How can a small helical protein grip a surface where large aromatic rings lie among charged side chains and polar backbone groups? Burying a ring is favorable, but burying a polar group costs energy unless a new partner replaces its water. This was the problem posed by a bacterial MoaD/ThiS family protein.

Target sequence: MKEVELRYVAHITDITGCLKERYRTDAATLRDLVEELDARYGGFREAFVDPATGQLRWNAMIYYRGRGEVPAAVVDLDRPLGDGAAVTFW

Starting minibinder: NSPSNLSEELKRKLRRIVEEKARENPDASPKALMRRAANFLMELVEKEGLSNELLAQARDFIQELILEVARQQ

Co-folded model of the target and the binder:
């Protein structure tokens, strides 16, 4: 069980109703995390996953900061989700 | 003077960043341009702590800017 900090920005807060939360999950990748959040709140898959490619939509942003790492924009949804990470959804 | 409004200075920096990336890599996709701009903004968040409202406005501005640049390519 991992604990991550989730941050929601812009219109994503209309979906979640909150700006941030600490979240416990067994998700192995960001893709798994997005699917969990879609099940919980709705609208995440539609907001972040391009149905034609299965990857991040060009105008969507997920920003990932691993523990002790420099934050960076996500390129590959299938990247591993680390314990103690901060993930920002734009 | 609203903290929720993008300053003209920040708009100029964002435009410069996107346009420079497009010049350096004429084949850069809209996704690559968005990634470059987002990395700059997240560096500012780490240093200065930008408000969520300002980040929402910046995202909308960057999106429109990238679409403008993509039409010119």
């Amino acid at each position: 069980m991992k604990e991550v900090e989730l941050r929601y920005v812009a219109h994503i807060t209309d979906i979640t109703g909150c700006l941030k939360e600490r979240y416990r999950t067994d998700a192995a990748t960001l893709r798994d995390l997005v699917e969990e959040l879609d099940a919980r709140y709705g609208g995440f898959r539609e907001a972040f996953v391009d149905p034609a490619t299965g990857q991040l939509r060009w105008n969507a942003m997920i920003y990932y900061r691993g523990r002790g790492e420099v934050p960076a924009a996500v390129v590959d949804l299938d990247r591993p989700l680390g314990d103690g990470a901060a993930v920002t959804f734009w | 003077n609203s903290p929720s409004n993008l300053s003209e200075e920040l708009k100029r920096k964002l435009r410069r960043i996107v346009e420079e990336k497009a010049r350096e890599n004429p084949d850069a996709s809209p996704k690559a341009l968005m990634r470059r701009a987002a990395n700059f903004l997240m560096e500012l968040v780490e240093k200065e702590g930008l408000s969520n409202e300002l980040l929402a406005q910046a995202r909308d501005f960057i999106q429109e800017l990238i679409l403008e640049v993509a039409r010119q390519q």

Nothing was measured in a lab: structures and outcomes alike were computed. The binder faced the target with helix 2 (including positions 30–46) and helix 3 (including 52–67). Each trial mutated the best design so far, called the template.

## Trial 1: P30→K

Binder P30 rested against W58, in a target loop. With P30→K, the interface was predicted to bind better, and this variant became the template. K30 still touched W58, while binder R35 lost target V75. Lysine's long, flexible chain may suit the indole ring better than proline does.

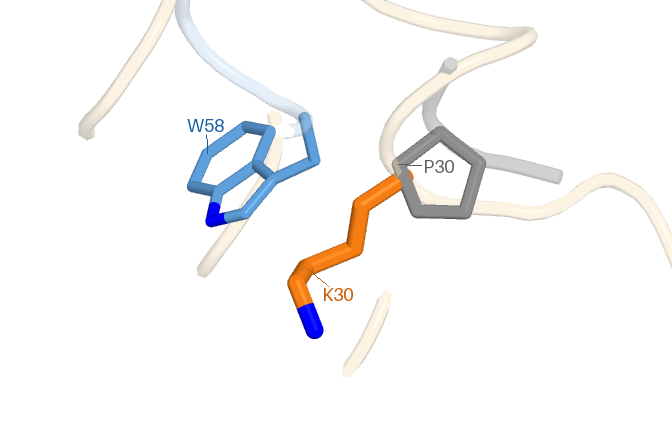
P30→K beside target W58, with the old side chain gray, the new one orange and the target blue. Only one of the repeated predictions is pictured each time, with dashes for its possible hydrogen bonds; a bond that most other predictions lack is treated as absent in the text.

## Trial 2: A38→M

Binder A38 touched target M61 and W90, and its backbone hydrogen-bonded to target Y63. Predicted binding of A38→M was on par with the template's, so alanine stayed. Methionine kept the same partners, suggesting that extra bulk fitted here but added little.

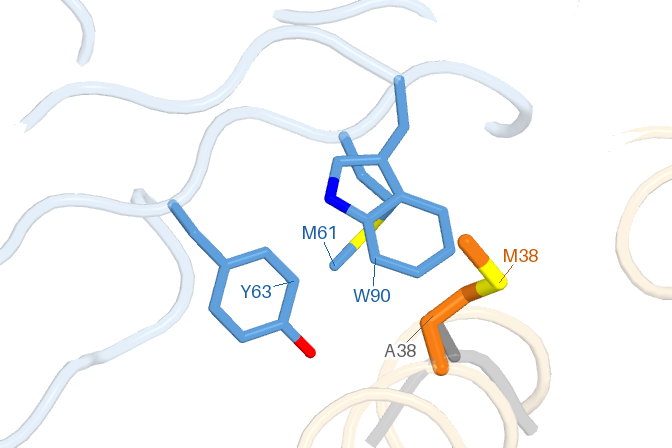
A38→M with target M61, Y63 and W90.

## Trial 3: K30→L, L67→S

Binder K30 and L67 both lay against target W58. Together, K30→L and L67→S reduced predicted engagement and were discarded. No reliable bound arrangement emerged. Serine may have covered the ring poorly, but either mutation could have been responsible.

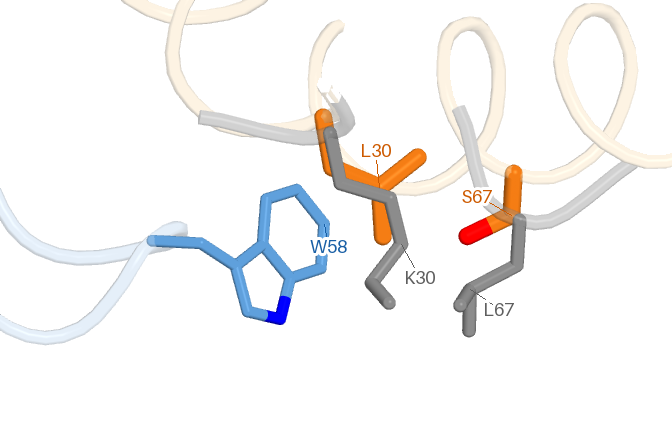
K30→L and L67→S around target W58.

## Trial 4: D60→L

Binder D60 hydrogen-bonded to target H11. Modelled binding of D60→L resembled that of the template, which was retained. Leucine found no lasting partner, while binder K31, R35 and N39 gained contacts and R35 lost target M61. The H11 bond was apparently dispensable, or offset by these shifts.

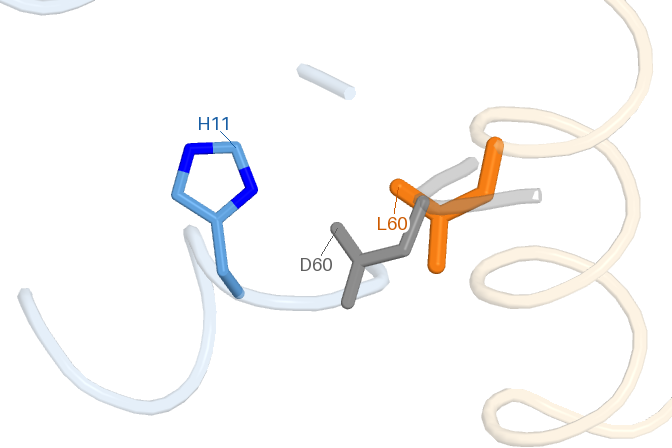
D60→L near target H11.

## Trial 5: N52→D, A56→W

Binder N52 touched target V9 and A10 and hydrogen-bonded to T13 and the A10 backbone. Binder A56 sat against target A10 and H11. With N52→D and A56→W, the interface was expected to bind worse, and both were dropped. The binder could not be placed with confidence. Aspartate lacks asparagine's hydrogen-bond donor, and tryptophan may have crowded a tight spot.

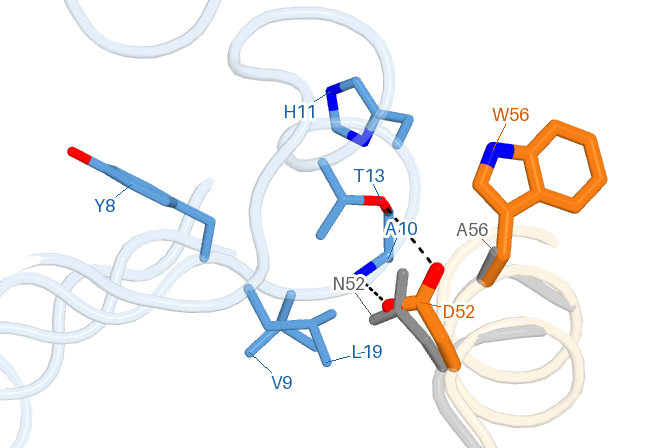
N52→D and A56→W beside target V9, A10, H11 and T13.

## Trial 6: K30→N, N39→L

Binder K30 touched target W58, and binder N39 hydrogen-bonded to target Y63. Predicted binding with K30→N and N39→L was weaker than the template's, so neither was kept. The bound geometry was too uncertain to explain why, although a second replacement of K30 had now accompanied a decline.

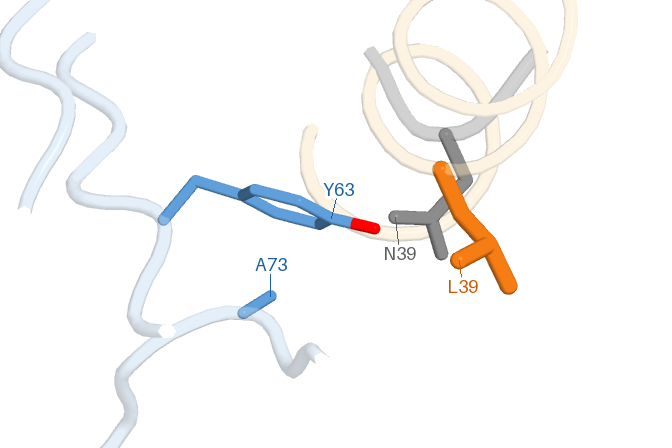
N39→L near target Y63 and A73.

## Trial 7: M34→F, L41→T

Binder M34 touched target N59, and binder L41 touched target W90. M34→F with L41→T improved predicted engagement, giving a new template. F34 spread across target W58, N59 and A60, T41 stayed on W90, and the backbone of binder L55 gained a hydrogen bond to W90. The phenyl ring plausibly covered the loop better, though its effect was not separated from threonine's.

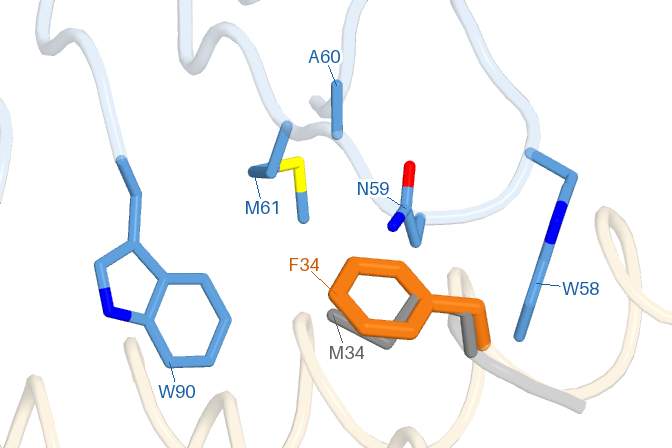
M34→F with target W58, N59, A60, M61 and W90.

## Trial 8: K31→L, R59→Y, Q63→R

Binder K31 touched target L56 and W58 and hydrogen-bonded to the L56 backbone. Binder R59 lay against target H11 and W90 and bonded to the N59 backbone, while binder Q63 touched target W58 and bonded to N59. Modelled binding with K31→L, R59→Y and Q63→R trailed the template's by far, and all were discarded.

Y59 preserved arginine's contacts and added a bond to target N59. However, L31 and R63 kept only W58, and binder L55 lost its bond to W90. These lost polar contacts may have outweighed the addition.

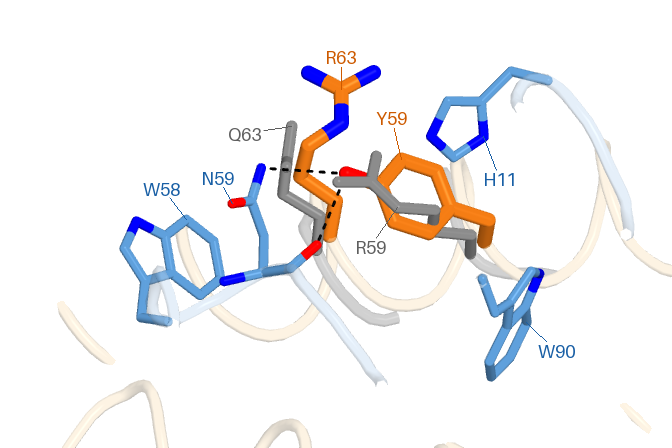
R59→Y and Q63→R with target H11, W58, N59 and W90.

## Trial 9: K31→Q, N52→L

Binder K31 contacted target L56 and W58, while binder N52 touched target V9 and hydrogen-bonded to A10 and T13. With K31→Q and N52→L, the interface was predicted to bind far worse, so the template stood. Q31 retained the L56 backbone bond and the W58 contact, but L52 merely grazed target R7, and binder T41 lost W90. Losing asparagine's hydrogen bonds seemed the likelier cause.

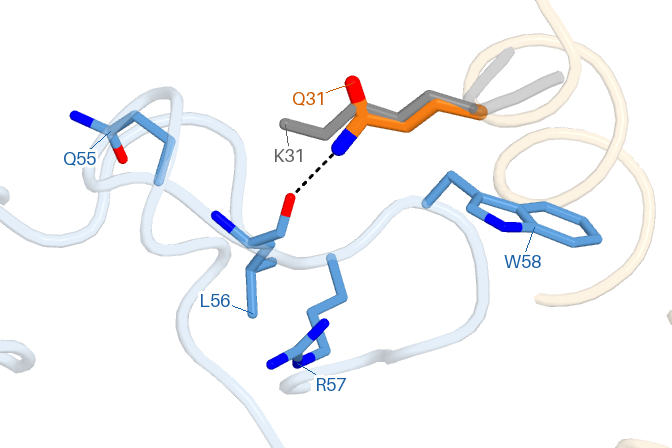
K31→Q near target Q55, L56, R57 and W58.

## Trial 10: K31→R, E43→A

Binder K31 again started against target L56 and W58, whereas binder E43 had no stable partner. Computed binding with K31→R and E43→A was stronger than the template's, and both were adopted. R31 touched only W58, and A43 stayed out of contact. Binder F34 and R35 gained target M61, and binder N39 bonded to target Y63, so helix 2 may have settled more favorably.

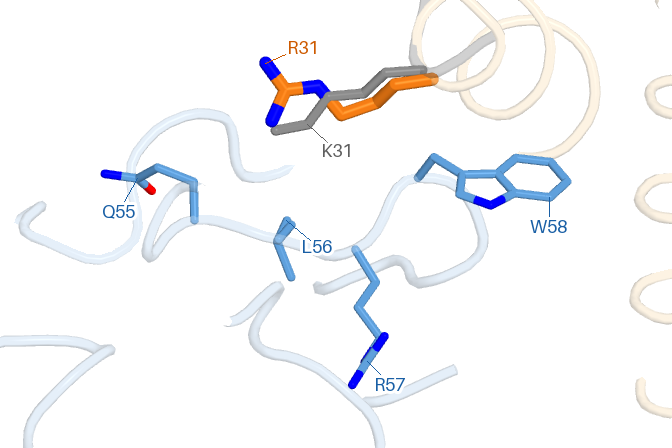
K31→R near target Q55, L56, R57 and W58.

## Trial 11: R35→K, N52→I, A56→K

Binder R35 touched target M61 and A73, binder N52 made its bonds to target A10 and T13, and binder A56 touched A10. Combining R35→K, N52→I and A56→K lowered predicted engagement, and none was kept.

K35 lost A73, and I52 lay against target V9 and L19 without hydrogen bonds. K56 reached target H11 and formed a salt bridge with D14, and binder R31 gained bonds to the target backbone. These additions perhaps could not repay the loss of asparagine.

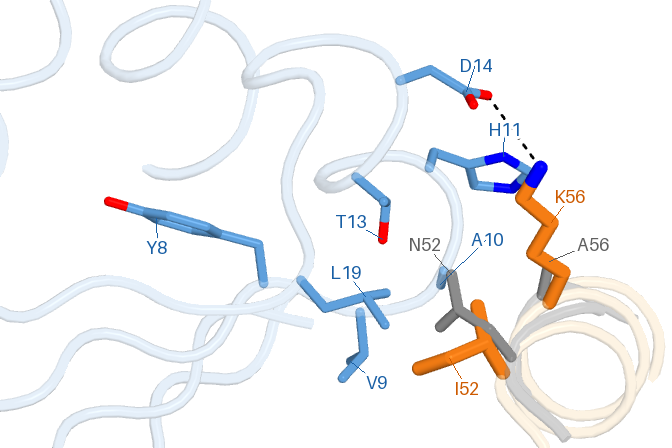
N52→I and A56→K with target V9, A10, H11, T13, D14 and L19.

## Trial 12: R59→K

Binder R59 lay against target W90 and hydrogen-bonded to the target N59 backbone. Expected binding of R59→K matched the template's, so arginine remained. Lysine stayed against W90 and bonded to that residue's backbone instead, apparently an even exchange.

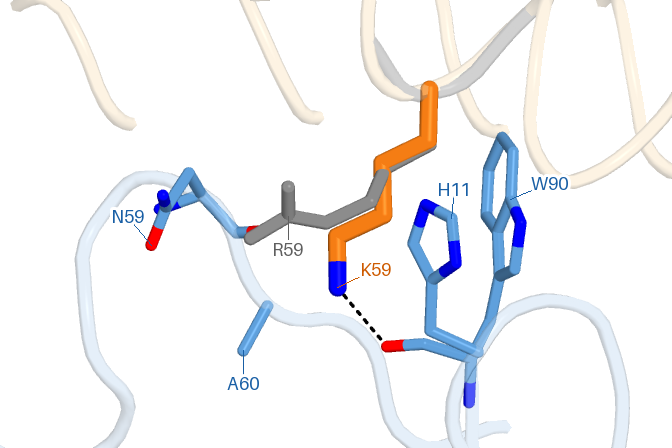
R59→K with target H11, N59, A60 and W90.

## Trial 13: N39→V, R59→K, I66→V

Binder N39 hydrogen-bonded to target Y63, binder R59 contacted target N59 and W90, and binder I66 touched target W58. With N39→V, R59→K and I66→V, the interface was predicted to bind better, and all three entered the template.

V39 only brushed target M61 and A73, K59 again bonded to the W90 backbone, and V66 stayed on W58. Binder E46 gained a salt bridge with target R65, while binder F34 and R35 lost M61. Because R59→K alone had been neutral, the gain probably required one or both valines, though the contacts did not clearly show why.

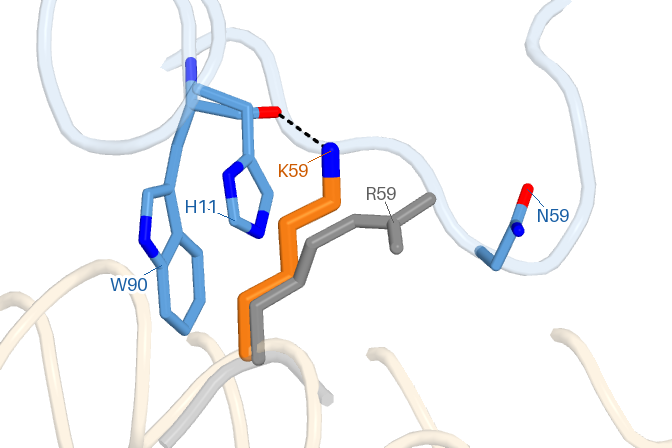
R59→K with target H11, N59 and W90.

## Trial 14: R31→L, N52→L, K59→F

Binder R31, N52 and K59 hydrogen-bonded to the target backbone at L56, A10 and W90, respectively. Predicted binding with R31→L, N52→L and K59→F was far weaker than the template's, and the set was rejected. No convincing complex was obtained. None of these hydrophobic side chains can donate a hydrogen bond, which may have left target carbonyls without partners.

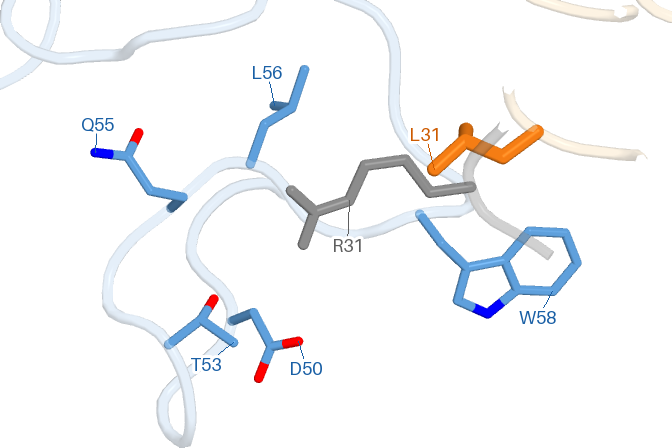
R31→L near target Q55, L56 and W58.

## Trial 15: E20→D, V45→D

Neither binder E20, in helix 1, nor binder V45 touched the target consistently. E20→D with V45→D raised predicted engagement, making a new template. D20 remained out of contact, but D45 formed a salt bridge with R7 on a target strand. Binder F34, M42 and E46 gained target W90, M61 and Y63, respectively, while binder R31 lost its bond to target L56. The charge pair was the likeliest explanation, although it was not tested alone.

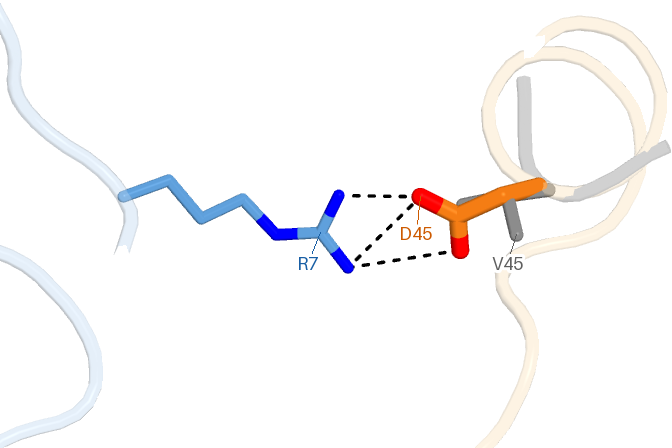
V45→D beside target R7.

## Trial 16: M42→E, N52→T

Binder M42 lay against target M61, Y63 and W90. Binder N52 touched target V9 and L19 and bonded to A10 and T13. Modelled binding with M42→E and N52→T fell far behind the template's, and both were discarded. E42 formed a salt bridge with target R7 but lost M61 and W90, while T52 kept only L19. The bridge probably could not replace both the nonpolar cover and the hydrogen bonds.

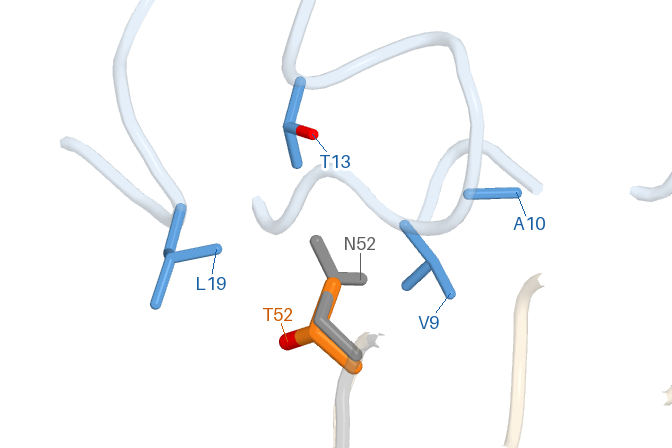
N52→T with target V9, A10, T13 and L19.

## The final design

The best design came from trial 15 and carried E20→D, P30→K, K31→R, M34→F, N39→V, L41→T, E43→A, V45→D, R59→K and I66→V. It was predicted to bind far better than the starting design, with a confidently modelled interface.

Final sequence: NSPSNLSEELKRKLRRIVEDKARENPDASKRALFRRAAVFTMALDEKEGLSNELLAQAKDFIQELVLEVARQQ

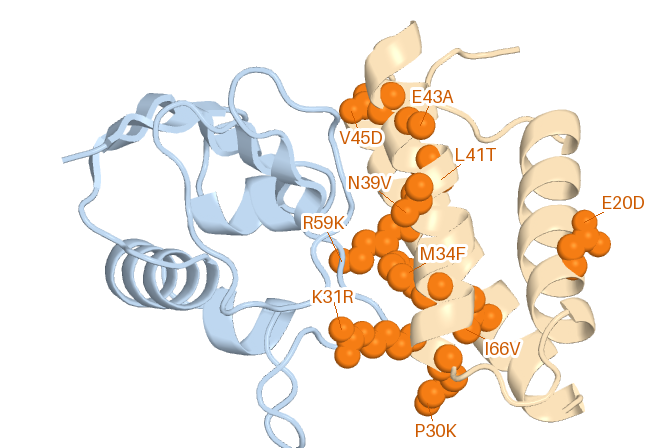
The final complex, with the target pale blue, the binder pale orange and mutated side chains as orange spheres.

## What this target wants

The predictions favored covering both target tryptophans. Around W58, the binder used long cationic side chains at 30 and 31, an aromatic ring at 34, glutamine at 63 (which also bonded to target N59), and aliphatic residues at 66 and 67. Against W90, it used F34, small residues at 38 and 41, methionine at 42, and lysine or arginine at 59.

They also favored well-placed polar groups: an acid at binder position 45, facing target R7, and asparagine at 52, bonding to target T13 and the A10 backbone. Every variant that replaced N52 had weaker predicted binding, although each carried other mutations too.

Extra bulk at binder position 38 and leucine at 60 brought no predicted benefit. With the same caution about combined mutations, the predictions argued against leucine at 31, aromatic rings at 59, large residues at 56, and giving up the nonpolar contacts of 42 for a salt bridge.